Scientist: A tyrosine sits on a strand in the middle of this site, on a HicA family addiction module toxin from Cyanophyceae. The binder is a three-helix miniprotein of 83 residues.

Target: MPKLPRISGSEAVKALGRMGFYLDRQTGSHAVLKKPLVNESEEPCGEVVCVVPLHRELKTGTLAGVLKQAQVNPEEFISNL

Starting binder: SRRELIRELLQLIRRLAGRMSPRLARNLENGLAPVMVQAPKGGPHARQAVQQFLDLLRELERERPDVFREMRREAREILRRVQ

Modelled complex:
Amino acid sequence: MPKLPRISGSEAVKALGRMGFYLDRQTGSHAVLKKPLVNESEEPCGEVVCVVPLHRELKTGTLAGVLKQAQVNPEEFISNL
Amino acid sequence: SRRELIRELLQLIRRLAGRMSPRLARNLENGLAPVMVQAPKGGPHARQAVQQFLDLLRELERERPDVFREMRREAREILRRVQ
């Protein structure tokens, strides 16, 4: 895990959006994001779900948890900030 | 068909991937599926997925205007042929 920056929940949502996630719903202080998966035949075959707290500043441990849930490479995520 | 459209557009992105930043190429590939899954459903998810993809295309236009113009031309041809 590379060293993660202290970013807002909104900035995390935007970066994950660039990586194929869309906002499914917002429950007050959290955003539920989904990324559709496609199989070898380029057909939909499920999705990845992650939950992003919409704080003005995420602790790095919280962001690390979000990235694990989202199954994204942390270095790739950082490049999309 | 929708499957044929998805396949053709992914192949186009992959053909041009060597002429843009690797990050942007991967983002375009990853951004297509949400558009294709959400567009038939309509509503705010469809609009959001489309807006996210359009933002990636604007990034491509700024980074490599020549590649963007080629992609736009070929995508228009795919859309005419498949639709």
């Amino acid at each position: 895990m590379p060293k993660l920056p202290r970013i807002s929940g909104s900035e995390a949502v935007k970066a994950l959006g660039r990586m194929g996630f869309y906002l499914d719903r917002q429950t007050g202080s959290h955003a539920v994001l989904k990324k559709p998966l496609v199989n070898e035949s380029e057909e939909p075959c499920g999705e990845v779900v992650c939950v992003v707290p919409l704080h003005r500043e995420l602790k790095t441990g919280t962001l690390a948890g979000v990235l694990k849930q989202a199954q994204v490479n942390p270095e790739e995520f950082i490049s999309n900030l | 068909s929708r499957r044929e459209l998805i396949r053709e557009l992914l192949q186009l992105i992959r053909r041009l991937a060597g002429r843009m930043s690797p990050r942007l190429a991967r983002n375009l590939e990853n951004g297509l599926a949400p558009v294709m899954v959400q567009a038939p459903k309509g509503g705010p998810h469809a609009r959001q997925a489309v807006q996210q993809f359009l933002d990636l295309l604007r990034e491509l236009e700024r980074e490599r205007p020549d590649v963007f113009r080629e992609m736009r031309r070929e995508a228009r041809e795919i859309l005419r042929r498949v639709q």

Colleague: The structures are computed, and every change in binding is a prediction rather than a measurement.

Scientist: What does L56->F do in the binder's third helix?

Colleague: Predicted affinity falls sharply. Leucine only grazes target R18, while phenylalanine rests against it, but hydrogen bonds to target Y22, L23 and N80 disappear. The larger ring may shift the binder's seating.

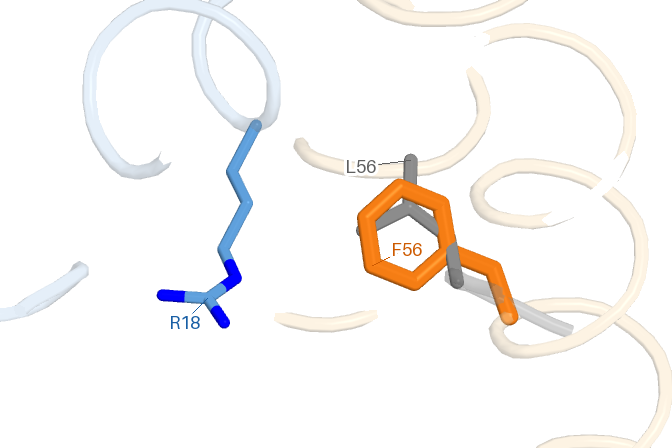
L56->F beside target R18, with the old side chain gray, the new one orange and target residues blue. These views use one predicted model apiece and draw its polar contacts as dashes; the text goes by what most predictions agree on, which may be fewer bonds.

Scientist: And M36->Y, in the second helix?

Colleague: It is a better predicted binder and becomes the working design. Methionine has no steady partner, whereas tyrosine lies against target P44, a common pairing of rings. Binder N30 also picks up target K35.

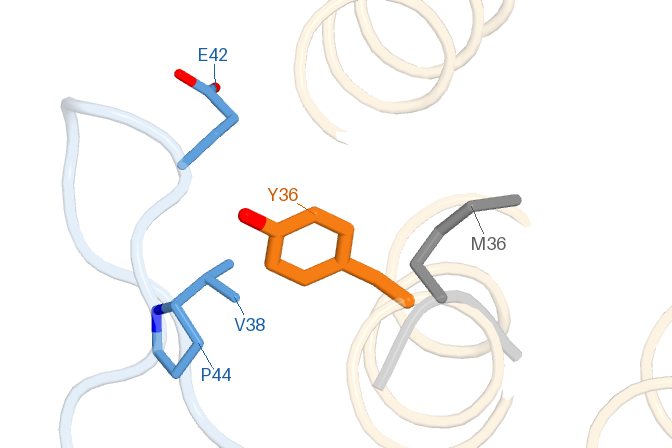
M36->Y with target V38, E42 and P44.

Scientist: What about R7->A, in the first helix?

Colleague: It underperforms badly in silico. Arginine only brushes target S41 and E42, and the mutant cannot be placed reliably, so contacts explain little. Positive charge near that acidic loop may matter.

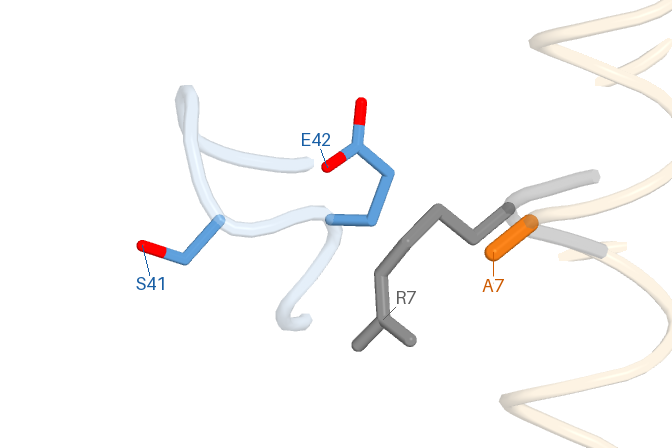
R7->A, overlaid on the earlier pose, with target S41 and E42.

Scientist: How does L10->R + N27->W fare, across the first two helices?

Colleague: It is predicted to bind far worse. Arginine loses leucine's contact with target E42. Tryptophan keeps asparagine's partners, target R18 and N80, but binder R23 trades its hydrogen bond to N80 for one to the target's S79 backbone. Either mutation could be responsible.

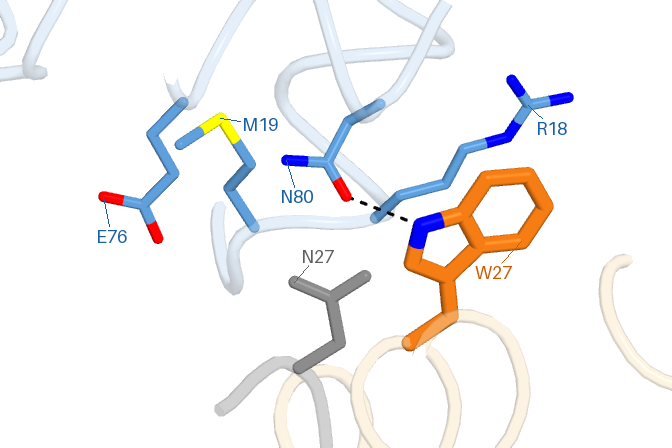
N27->W with target R18, M19, E76 and N80.

Scientist: Q48->L, in the third helix?

Colleague: That is a much poorer predicted binder, with no dependable placement. Glutamine lies against target Y22 and L23 and hydrogen-bonds to the L23 backbone. A leucine side chain cannot make that bond, which probably helps position the helix.

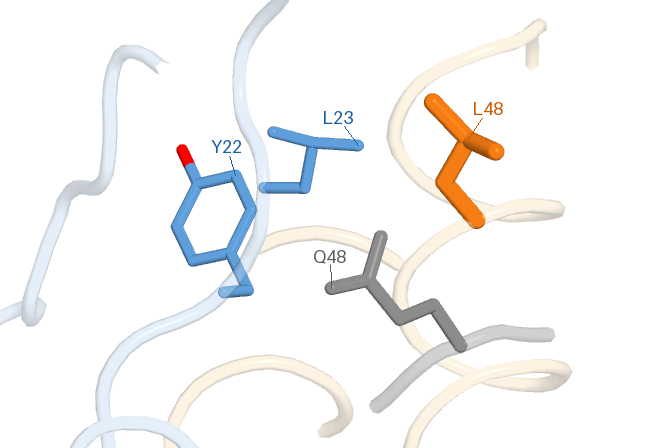
Q48->L with target Y22 and L23.

Scientist: What happens with R26->K + N30->E, both in the second helix?

Colleague: The pair is predicted to impair binding severely, and its position is uncertain. In the working design, R26 forms a salt bridge with target E76 and N30 touches target K35. Lysine's shorter reach or glutamate's added charge could be at fault.

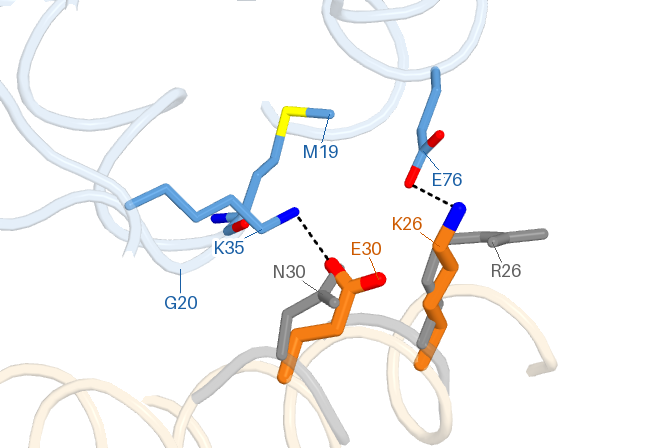
R26->K + N30->E with target M19, G20, K35 and E76.

Scientist: And L10->I + N27->E?

Colleague: Predicted affinity falls steeply, and no clear arrangement emerges. Isoleucine changes the shape facing target E42, while glutamate puts a longer, charged side chain where asparagine bonds to target N80. Their effects cannot be separated.

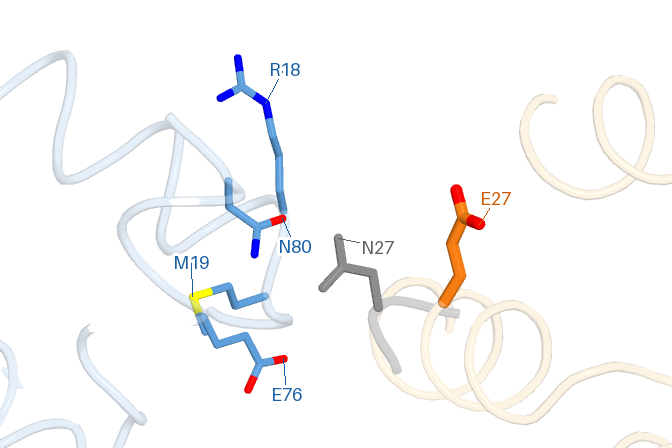
N27->E with target R18, M19, E76 and N80.

Scientist: What does N30->W do?

Colleague: This mutant is predicted to bind much worse and has no trustworthy docking. The small asparagine fits against target K35, where an indole ring may be too bulky.

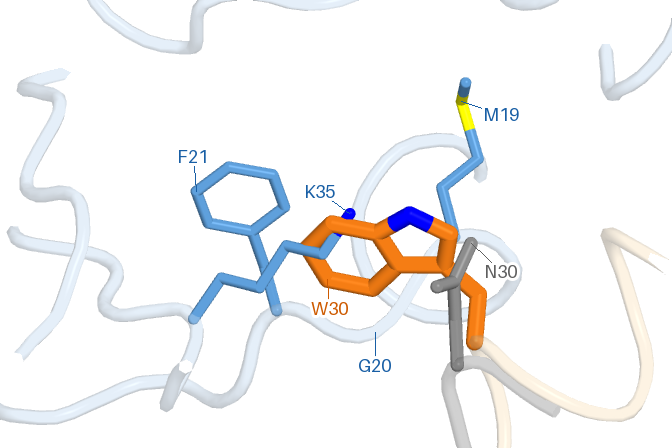
N30->W, overlaid on the earlier pose, with target M19, G20, F21 and K35.

Scientist: How about N27->L?

Colleague: It underperforms by a wide margin in silico. Leucine still meets target R18 but cannot hydrogen-bond to target N80, and binder R23 loses its bond there too. New contacts elsewhere apparently cannot replace these polar links.

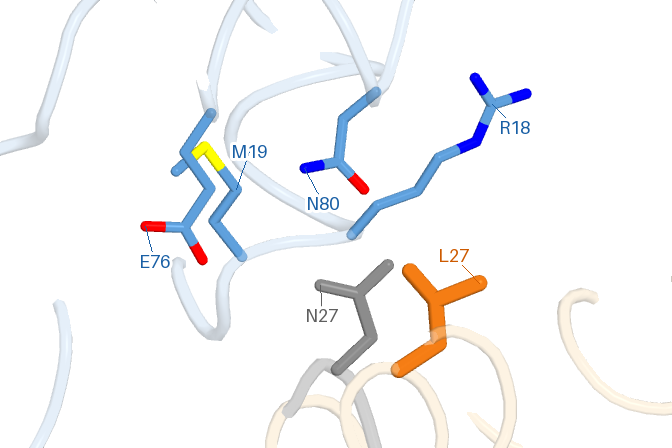
N27->L with target R18, M19, E76 and N80.

Scientist: A33->V, in the second helix?

Colleague: Predicted affinity rises, and V33 joins Y36 in the working design. Alanine touches target P36, and valine reaches target V38 as well. Its extra methyl groups plausibly cover more of this nonpolar strand, although binder H45 loses a bond to the target's L23 backbone.

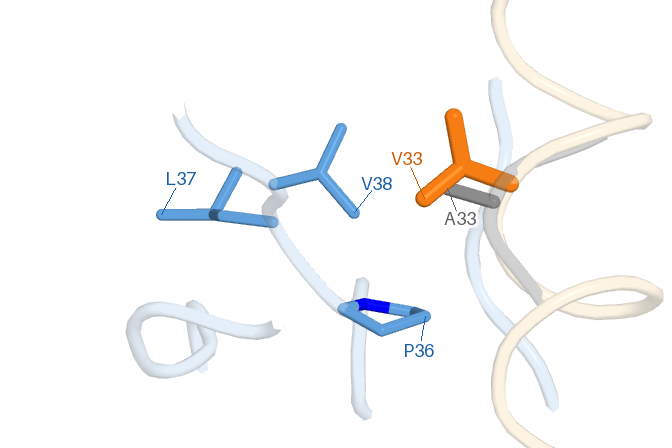
A33->V with target P36, L37 and V38.

Scientist: What about Q38->E, further along that helix?

Colleague: It is a poorer predicted binder. Glutamate keeps glutamine's packing and hydrogen bond with target Y22, the central tyrosine, while binder N30 loses target K35. The local contacts do not explain the drop, though partly burying a charge may be costly.

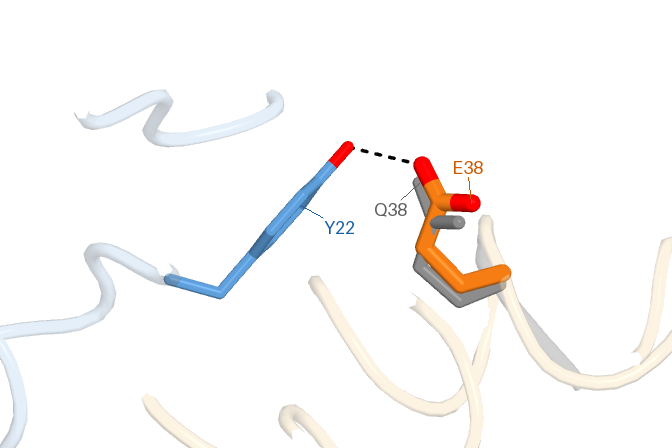
Q38->E with target Y22.

Scientist: And I6->F + Q38->L, in the first and second helices?

Colleague: Together they outperform the working design in silico, and both are carried forward. Phenylalanine keeps isoleucine's contact with target E42 and adds target V38. Leucine stays against target Y22 without the hydrogen bond. Added nonpolar packing may outweigh lost contacts with target G20 and K35, but neither mutation can be credited alone.

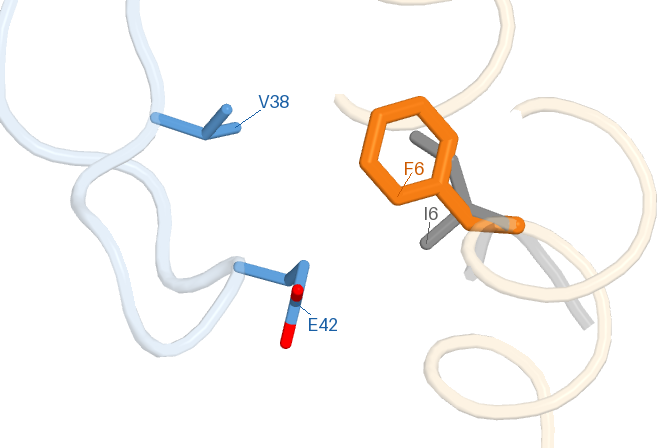
I6->F with target V38 and E42.

Scientist: What does R23->G do, early in the second helix?

Colleague: It is predicted to impair binding greatly. Arginine lies along target S79 and N80 and hydrogen-bonds to N80, whereas glycine makes no lasting contact. Binder R3 and F6 lose contacts too, and glycine may also loosen the helix.

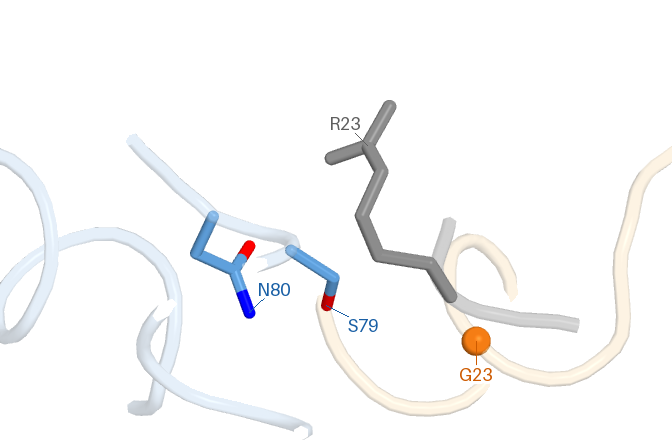
R23->G with target S79 and N80.

Scientist: Q52->K, in the third helix?

Colleague: Predicted binding is essentially unchanged, so glutamine stays. Lysine still touches target G17 but drops the hydrogen bond to the target's F21 backbone, while binder P34 regains target G20. That bond seems dispensable, or its loss is offset.

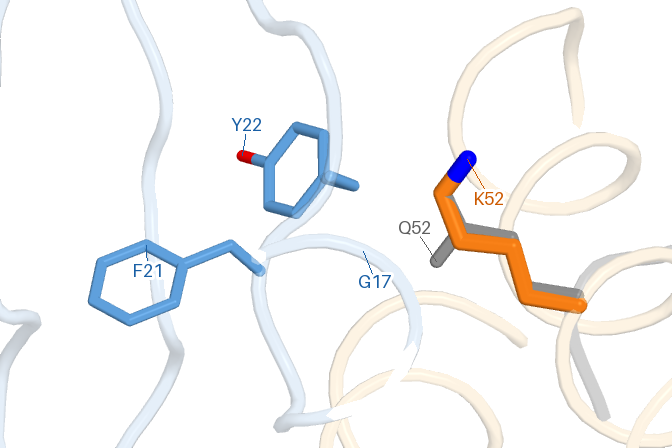
Q52->K with target G17, F21 and Y22.

Scientist: How does R7->Q + Y36->S compare?

Colleague: It is a far poorer predicted binder. In the working design, R7 now forms a salt bridge with target E42, and Y36 covers target V38 and E42, bonding to the latter's backbone. Glutamine scarcely reaches E42 and serine holds nothing steadily, so the pair probably loosens the grip on this loop.

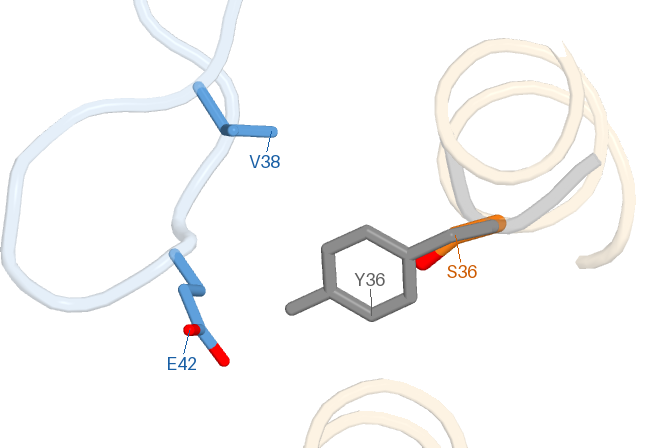
Y36->S with target V38 and E42.

Scientist: And N27->W by itself?

Colleague: It is predicted to bind worse. Tryptophan retains contact with target R18 and the bond to target N80, but binder R23 loses its own bond to N80 and sits near the like-charged R18. The bulky ring seems to displace its neighbour.

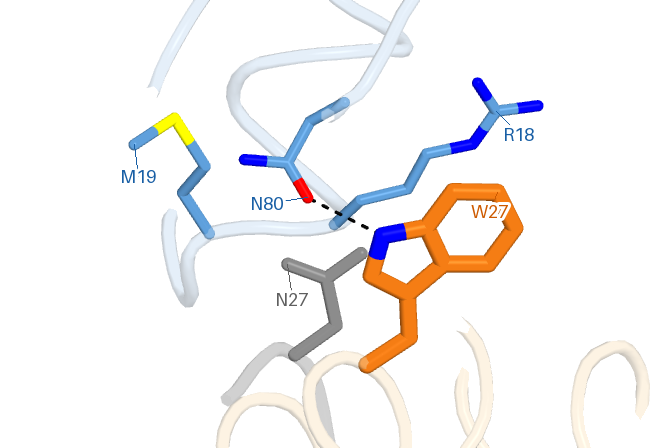
N27->W with target R18, M19 and N80.

Scientist: What about H45->Y, at the start of the third helix?

Colleague: Predicted affinity falls a long way. Tyrosine preserves histidine's contact and backbone bond with target D24 but no longer rests on target Y22. The smaller ring may be better suited to engaging both.

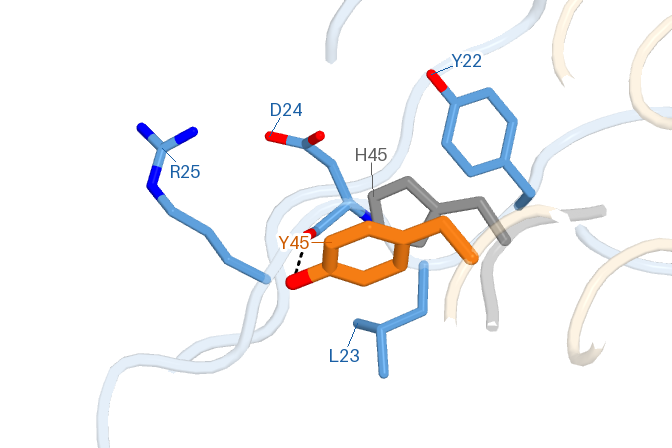
H45->Y with target Y22, L23, D24 and R25.

Scientist: And Q48->E?

Colleague: It underperforms heavily in silico, with no reliable binding mode. Glutamate has glutamine's shape but carries a charge and lacks the amide's hydrogen-bond donor. Like leucine, it probably cannot keep the bond to the target's L23 backbone.

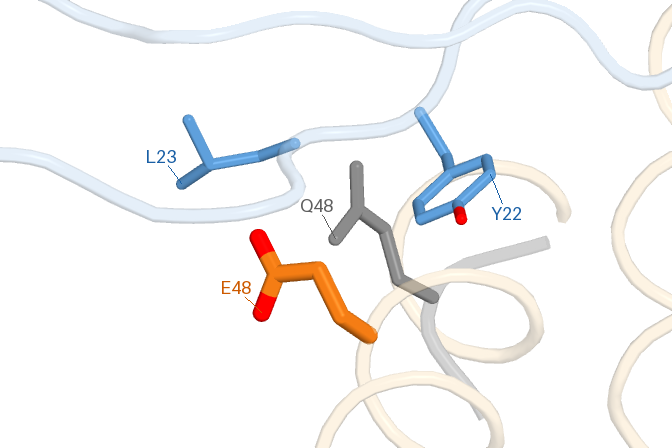
Q48->E with target Y22 and L23.

Scientist: Which design comes out best overall?

Colleague: The one with I6->F + A33->V + M36->Y + Q38->L. It is predicted to bind far better than the start, with a confidently modelled interface.

Final binder: SRRELFRELLQLIRRLAGRMSPRLARNLENGLVPVYVLAPKGGPHARQAVQQFLDLLRELERERPDVFREMRREAREILRRVQ

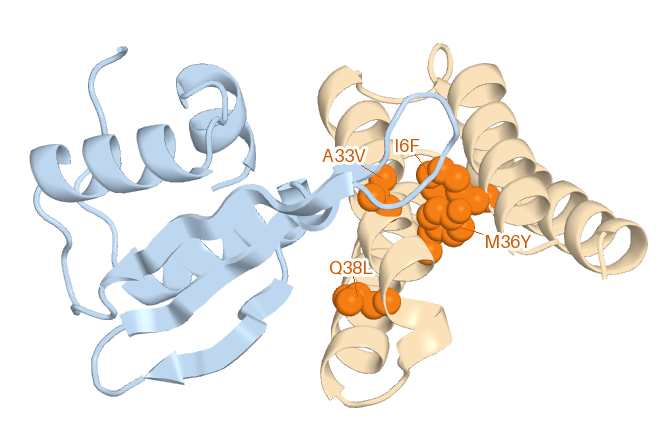
The final complex, with the target pale blue, the binder pale orange and side chains that differ from the start as orange spheres.

Scientist: So what does this target want from a binder?

Colleague: The predictions favor nonpolar and aromatic packing around target P36, V38 and the adjoining loop, supplied by binder V33 and Y36. Binder F6 on the same patch and L38 on target Y22 are favored as a pair.

They also favor specific polar side chains around that packing. Binder H45 and Q48 rest on target Y22 and bond to its strand's backbone, binder R23 and N27 bond to target N80, and binder R7 pairs with target E42. The salt bridge from binder R26 to target E76 looks worth keeping, though no mutant isolates it. Binder position 52 accepts glutamine or lysine.

In the binder, the predictions argue against large rings at 27, 30 and 56, tyrosine at 45, glutamate at 38 or 48, leucine at 27 or 48, and trimming away the arginines at 7 and 23. An added contact seems of little use when it unsettles the hydrogen bonds nearby.